Interviewer: The target is the bacterial sulfur carrier protein ThiS: MIELTVNGTPKPLPAPCVLRKALDELGFQGRHFAVAINGRFVPRHQYEAFHIEGGEALEVLSPMQGG

The starting binder is a nanobody, numbered sequentially along its chain: QVQLQESGGGLVAAGGSLRLSCAASGNISSIIAMGWYRQAPGKERELVASIVSPRYIKYADSVKGRFTISRDNAKNTVYLAMASLKPEDTAVYYCAAAKLTDDFTDDTSVGAMDYWGQGTQVTVSS

Here is the predicted structure of the unmutated complex.
Amino acid sequence: MIELTVNGTPKPLPAPCVLRKALDELGFQGRHFAVAINGRFVPRHQYEAFHIEGGEALEVLSPMQGG
Amino acid sequence: QVQLQESGGGLVAAGGSLRLSCAASGNISSIIAMGWYRQAPGKERELVASIVSPRYIKYADSVKGRFTISRDNAKNTVYLAMASLKPEDTAVYYCAAAKLTDDFTDDTSVGAMDYWGQGTQVTVSS
Repeated sequence: MIELTVNGTPKPLPAPCVLRKALDELGFQGRHFAVAINGRFVPRHQYEAFHIEGGEALEVLSPMQGG
Repeated sequence: QVQLQESGGGLVAAGGSLRLSCAASGNISSIIAMGWYRQAPGKERELVASIVSPRYIKYADSVKGRFTISRDNAKNTVYLAMASLKPEDTAVYYCAAAKLTDDFTDDTSVGAMDYWGQGTQVTVSS
């Protein structure tokens, strides 16, 4: 078990994994968000290569909504 | 098509305050970041402030502590609260927005912005 912060809230993961897998475990699927890790945005093409080790601050940010 | 409409510019005495607004309309569901840029006569357009979220805000060094950017998601509107205005702040202020793309980062260069408003003049008198 590892832990990271997601939008300010502590969340567990079973083990260290790449960011794409961590997002899937956390329920963030699809393409309708941007991700910052420890204050730096990670481009989507790096999600399969960026490793989550535990202790990161993950921010998942959504676009504007109409109306 | 995304349309950005600035308002709130005008003439103000040095030391005064103004609040700029920028309303976004059209196909805005892809917009992830918005910001304010300014251009004084004879100078290049420069970043003033940008916002992706309340936790991811950038300011130009020349405005830190005096200007505050904020966003009202319900109104699709971004604001620039300007305080302690100086004659050097005189410029046309432009609202800008960036689309969410696979390559998105918080790049705030002029070339990274996808949409621009028409601009609103801010004049700060001595």

Where do they meet?

Designer: The site covers strand residues Ala34, Ala36, Glu59 and Leu61 of ThiS, nearby Phe41 and Arg44, and the tail around Met64. Every structure and outcome here is a computed prediction, with no laboratory measurement behind it.

Interviewer: Take I32F+R55H. The binder's CDR1 Ile32 rests on the target's Ala34, Leu61, Ser62 and Pro63, and CDR2 Arg55 forms a salt bridge with target Glu59. Is this variant predicted to bind more or less avidly?

Designer: Less avidly. It has no reliable modelled placement. Phenylalanine may be too bulky, and histidine is shorter than arginine and mostly uncharged, but either could be responsible.

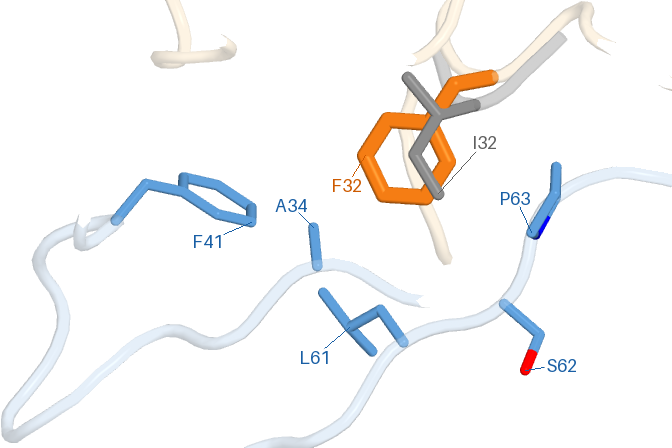
I32F beside target Ala34, Phe41, Leu61, Ser62 and Pro63, with the old side chain gray, the new one orange and target residues blue. Dashes in these pictures mark polar contacts in a single prediction; the text goes by what most predictions agree on, which may be fewer bonds.

Interviewer: In V52I+D102E, CDR2 Val52 touches target Phe41, while CDR3 Asp102 forms salt bridges with target Arg31 and Arg44 and a backbone hydrogen bond with Arg44. Better, worse or the same?

Designer: About the same in predicted binding, so the starting design remains the parent sequence. Ile52 adds contact with target Leu61. Glu102 keeps the salt bridges and backbone bond, consistent with its unchanged charge.

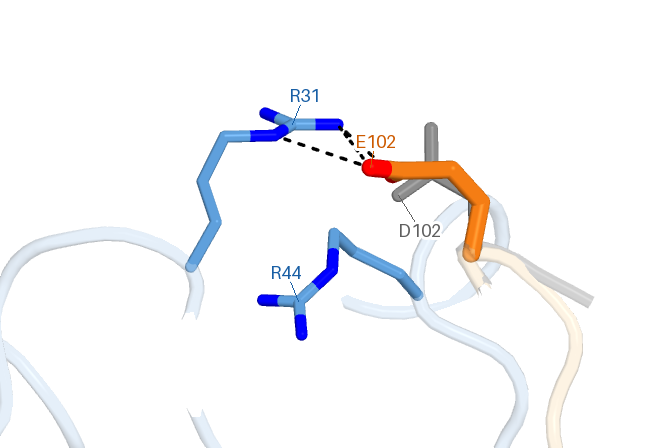
D102E with target Arg31 and Arg44.

Interviewer: What about Y56M+F104M? CDR2 Tyr56 lies across the target's Ala36, Gly39, Phe41, Glu59 and Leu61, and CDR3 Phe104 meets its Ala34 and Phe41. A stronger binder or a weaker one?

Designer: Stronger, by prediction, and it becomes the parent sequence. Met56 retains target Ala36, Phe41 and Glu59, and Met104 retains Phe41. The binder's Arg55 now reaches target Asn7, and its Asp106 hydrogen-bonds to the Phe41 backbone. Flexible methionines may let the loops settle better, though their contributions can't be separated.

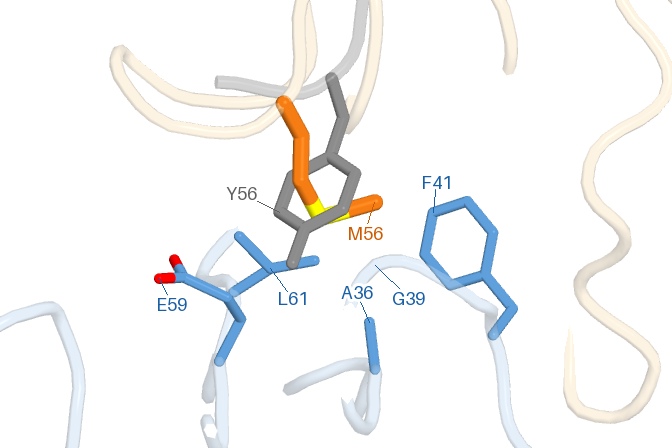
Y56M with target Ala36, Gly39, Phe41, Glu59 and Leu61.

Interviewer: In that parent, Val52 touches target Phe41 and Leu61, and Arg55 contacts target Asn7, Gly8 and Glu59. Would you expect V52I+R55Y to help engagement?

Designer: No, it is expected to hinder it, and the complex becomes uncertain. Since Ile52 was tolerated earlier, I suspect the tyrosine, which cannot replace arginine's salt bridge.

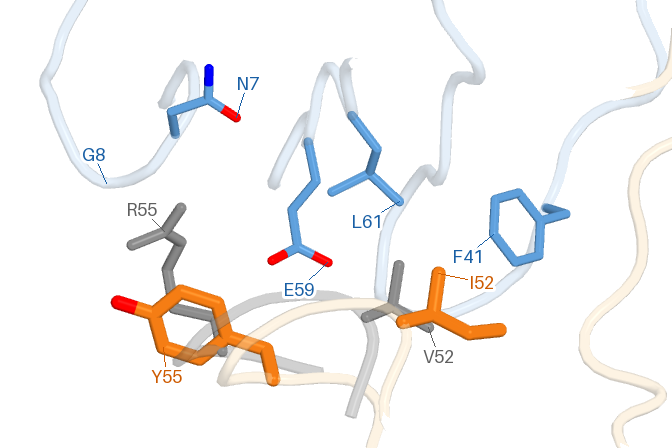
R55Y and V52I with target Asn7, Gly8, Phe41, Glu59 and Leu61.

Interviewer: R55H+M104W replaces the same arginine, plus the methionine against target Phe41. Is binding impaired?

Designer: Yes, severely in the prediction, with no trustworthy binding arrangement. Losing the charge pair with target Glu59 and crowding Phe41 with tryptophan are both plausible causes.

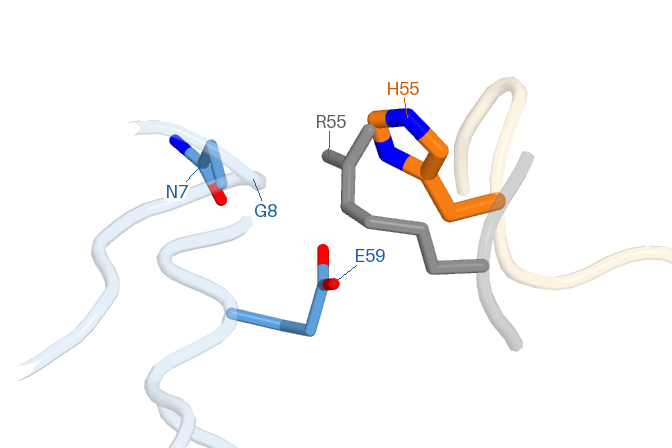
R55H with target Asn7, Gly8 and Glu59.

Interviewer: Consider V52G+D106N. Val52 sits against target Phe41 and Leu61, and CDR3 Asp106 touches target Arg40 and bonds to the Phe41 backbone. Is this predicted to strengthen or weaken binding?

Designer: Predicted to strengthen it, so both mutations are carried forward. Gly52 only grazes target Leu61. Asn106 keeps the old contacts and adds a hydrogen bond to the backbone of target Gly39. Its amide can donate hydrogen bonds, unlike aspartate's carboxylate, which may help, as may the room glycine leaves.

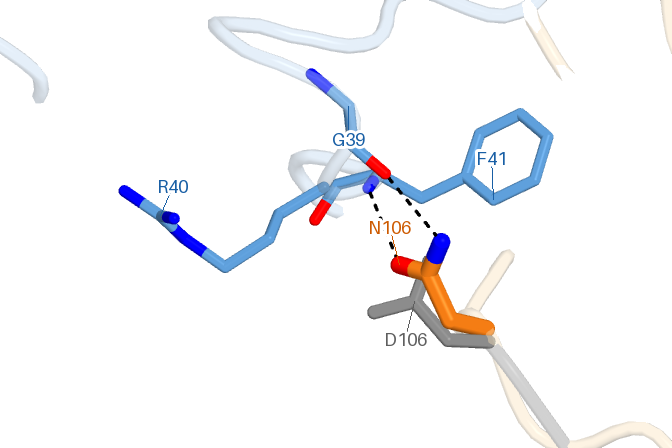
D106N with target Gly39, Arg40 and Phe41.

Interviewer: S29V+I32R changes CDR1. Ser29 skims target Pro63 and Met64, and Ile32 occupies the patch around target Leu61 and Pro63. More or less avid binding?

Designer: Much less avid, as computed, and no dependable placement emerges. Putting a charge into a largely nonpolar patch is a likely problem, although Val29 may contribute.

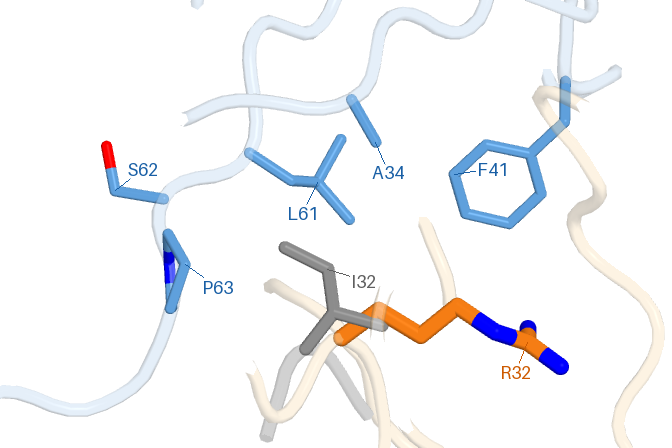
I32R laid onto the earlier design's pose, with target Ala34, Phe41, Leu61, Ser62 and Pro63.

Interviewer: With M104F+N106G, the binder changes Met104, against target Phe41, and Asn106, bonded to the target backbone at Gly39 and Phe41. How does it compare with the parent sequence?

Designer: Predicted binding is worse. Phe104 touches target Ala34 and Phe41, but Gly106 loses the hydrogen bonds. In CDR2, Ser53 loses its bond to target Glu59, and Met56 leaves target Ala36 and Leu61. The extra ring contact apparently doesn't compensate.

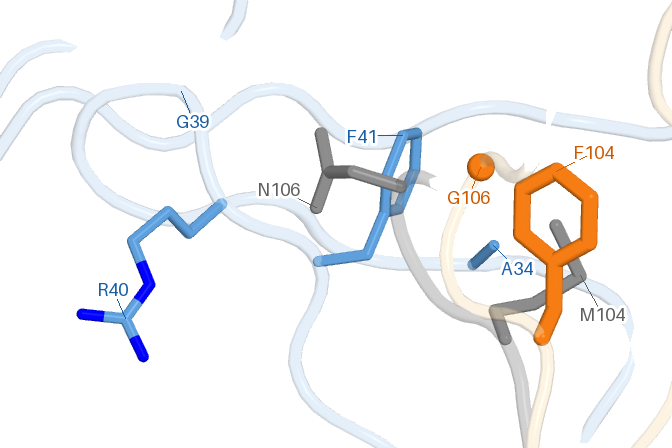
M104F and N106G with target Ala34, Gly39, Arg40 and Phe41.

Interviewer: G52V+M104F restores two starting residues, where Gly52 grazes target Leu61 and Met104 meets target Phe41. Stronger or weaker?

Designer: A weaker predicted binder. Val52 contacts Leu61 and Phe104 contacts Phe41, yet the binder's Ser53 and Asn106 lose their hydrogen bonds to target Glu59 and Gly39, respectively. Both variants restoring Phe104 lose that Ser53 bond, hinting that the ring shifts the fit.

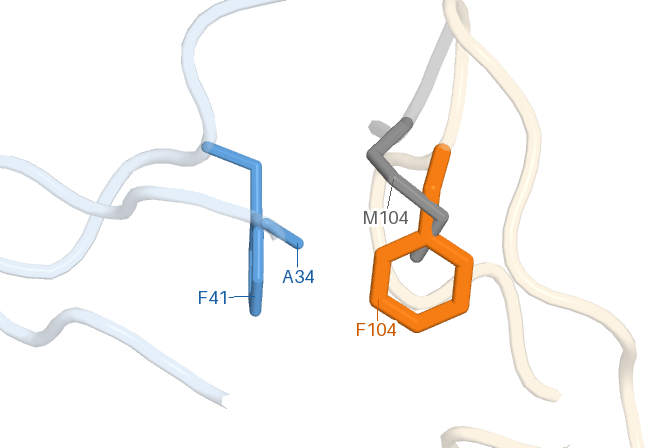
M104F with target Ala34 and Phe41.

Interviewer: Should M56I+D102A help engagement? Met56 spans target Ala36, Phe41, Glu59 and Leu61, and Asp102 pairs with target Arg31 and Arg44.

Designer: No, it is predicted to hinder it greatly. Ile56 keeps only Glu59 and Leu61. Ala102 holds the backbone bond to Arg44 but cannot form salt bridges. Framework Asn76 gains a bond to the backbone of target Gln65, seemingly too little to offset the lost reach and charge.

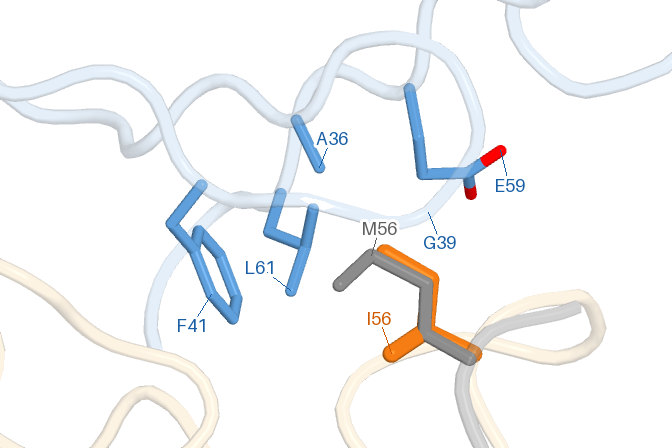
M56I with target Ala36, Gly39, Phe41, Glu59 and Leu61.

Interviewer: S29P+D102R alters the serine near target Pro63 and Met64, and again the aspartate paired with the target's arginines. Does binding suffer?

Designer: Yes, heavily in the prediction, and the binder's position is unresolved. Arg102 would bring positive charge toward target Arg31 and Arg44, so repulsion is likely. Proline could also distort CDR1.

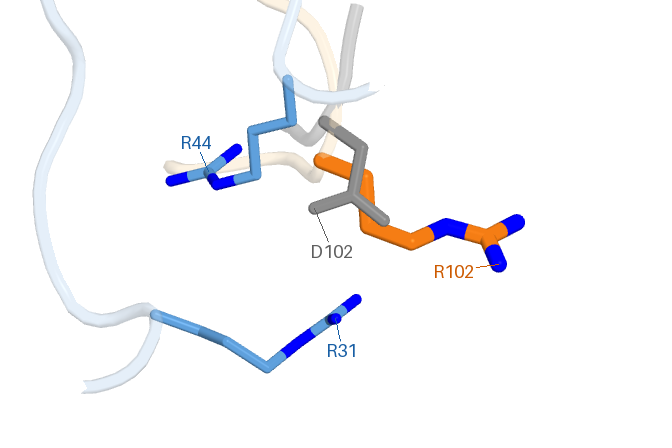
D102R with target Arg31 and Arg44.

Interviewer: In I32L+A33I, Ile32 contacts target Ala34, Leu61, Ser62 and Pro63, while its CDR1 neighbour Ala33 has no consistent contact. Does this strengthen or weaken binding?

Designer: It is predicted to strengthen it, and this becomes the parent sequence. Leu32 trades target Ala34 for Phe41 and keeps the rest, and Ile33 also reaches Phe41. Together they probably bury that aromatic ring more fully.

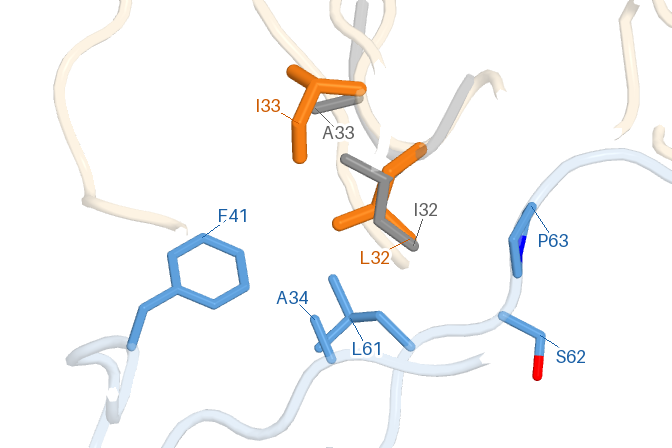
I32L and A33I with target Ala34, Phe41, Leu61, Ser62 and Pro63.

Interviewer: Now R55K+L100V. Besides its salt bridge and contact with target Gly8, Arg55 here hydrogen-bonds to the backbone of target Asn7. CDR3 Leu100 nestles against target His32, Phe33, Ala34 and Pro63. More avid or less?

Designer: Far less avid, by prediction. Lys55 touches target Glu59 without a salt bridge and loses Asn7 and Gly8, while Val100 keeps only Pro63. Positive charge alone seems insufficient at 55, and valine looks too short at 100.

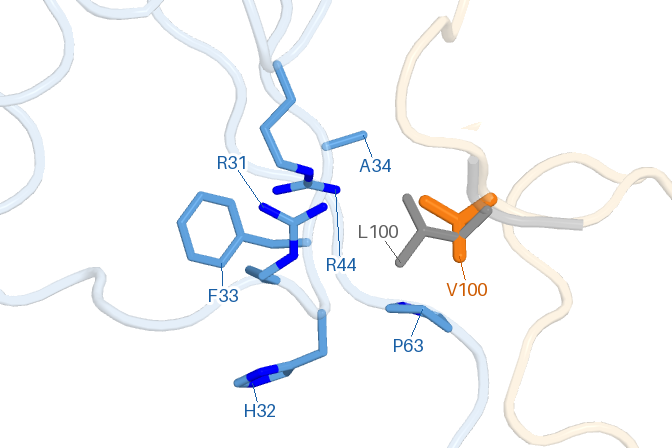
L100V with target Arg31, His32, Phe33, Ala34, Arg44 and Pro63.

Interviewer: G52I+R55K combines that arginine mutation with a change to the glycine beside target Leu61. Better, worse or the same?

Designer: Much worse in modelled binding. Ile52 reaches target Phe41, but Lys55 scarcely meets target Gly8 and Glu59. The binder's Ile33 loses Phe41, Leu32 loses target Pro63, and Ser53 loses its Glu59 bond. Although tolerated in the starting design, Ile52 may now compete with Ile33 for space.

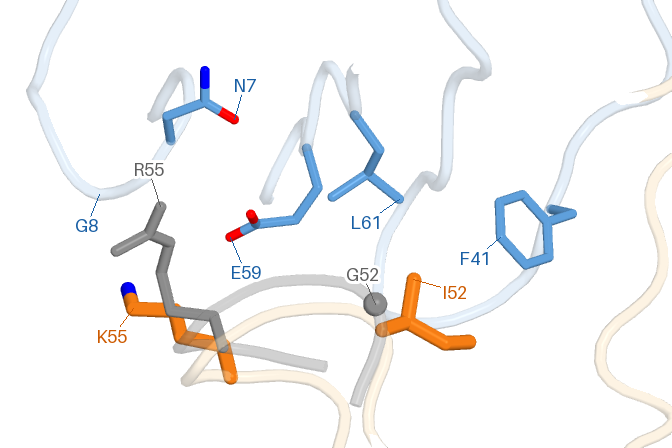
R55K and G52I with target Asn7, Gly8, Phe41, Glu59 and Leu61.

Interviewer: R55H+D102E changes the binder's partner for target Asn7 and Glu59, and its partner for target Arg31 and Arg44. Which describes it, stronger or weaker?

Designer: Weaker, as predicted binding goes. His55 hydrogen-bonds to Glu59 but loses the salt bridge, Asn7 and Gly8. Glu102 holds Arg44 and loses Arg31. Glutamate was tolerated before, so histidine is the likelier cause, though this isn't isolated.

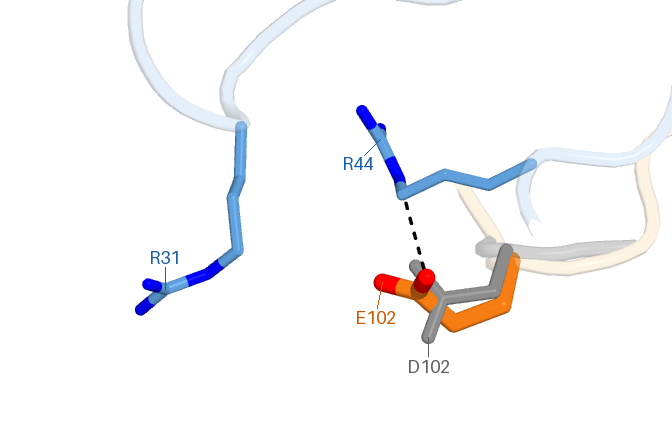
D102E with target Arg31 and Arg44.

Interviewer: Would M56Y+N106F help engagement? Met56 covers target Ala36, Phe41, Glu59 and Leu61, and Asn106 bonds to the target backbone at Gly39 and Phe41.

Designer: No, it is expected to hinder it badly, and the modelled complex is unreliable. Tyr56 fitted the starting design, so I lean toward Phe106, whose bulky side chain cannot make those hydrogen bonds.

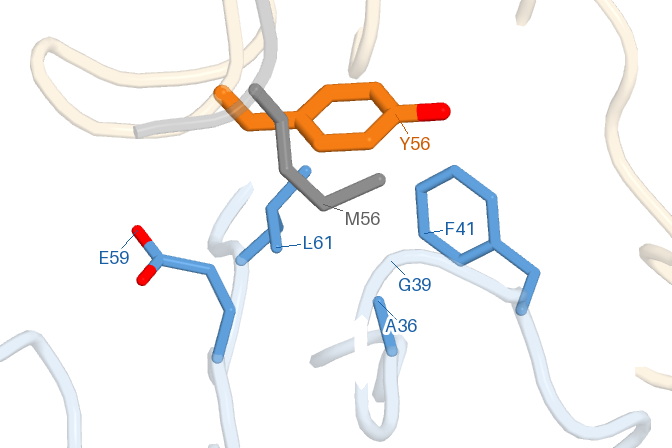
M56Y with target Ala36, Gly39, Phe41, Glu59 and Leu61.

Interviewer: In S53E+L100V, CDR2 Ser53 hydrogen-bonds to target Glu59 and touches Leu61, and Leu100 lies against target His32, Phe33, Ala34 and Pro63. Is binding impaired?

Designer: Yes, predicted binding falls sharply. Glu53 loses the bond and only brushes target Val60, Leu61 and Ser62, perhaps repelled by Glu59. Val100 again retains just Pro63. The binder's Ile33 also loses target Phe41, and Arg55 loses its bond to target Asn7.

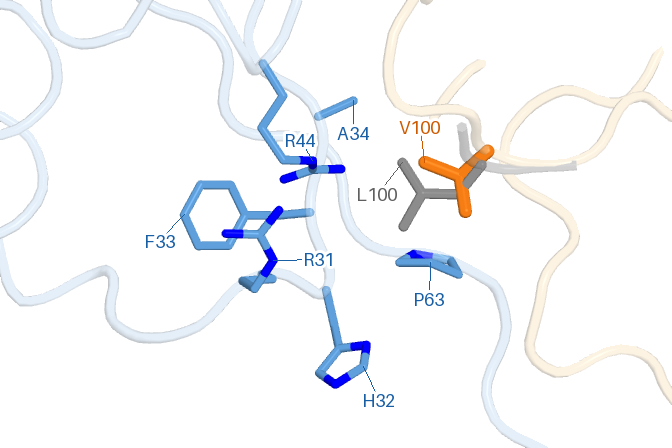
L100V with target Arg31, His32, Phe33, Ala34, Arg44 and Pro63.

Interviewer: Which design comes out best overall?

Designer: The one carrying I32L+A33I+V52G+Y56M+F104M+D106N, with a confidently modelled interface and far better predicted binding than the start: QVQLQESGGGLVAAGGSLRLSCAASGNISSILIMGWYRQAPGKERELVASIGSPRMIKYADSVKGRFTISRDNAKNTVYLAMASLKPEDTAVYYCAAAKLTDDMTNDTSVGAMDYWGQGTQVTVSS

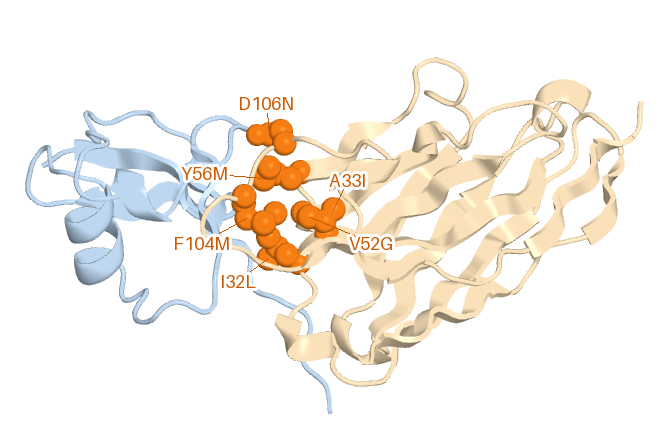
The whole final complex, with the target pale blue, the binder pale orange and side chains that differ from the start as orange spheres.

Interviewer: So what does this target want from a binder?

Designer: The predictions favor aliphatic side chains around target Phe41 and Leu61: the binder's Leu32, Ile33, Met56 and Met104, with Gly52 leaving room. Leu100 supplies the length to reach target His32, Phe33 and Ala34. The binder's Ile28, Ile31 and Met34 lie against target Met64, though they were never varied.

Around that core, they favor Arg55 for target Glu59 and Asn7, a small hydrogen-bonding Ser53 for Glu59, an acid at 102 for target Arg31 and Arg44, and Asn106 for the target backbone at Gly39 and Phe41.

They disfavor replacing Arg55, even with lysine, removing or reversing the charge at 102, shortening Leu100, aromatic rings at 32, 104 or 106, and charges at 32 or 53. Because the mutations came in pairs, each single-position preference remains an inference.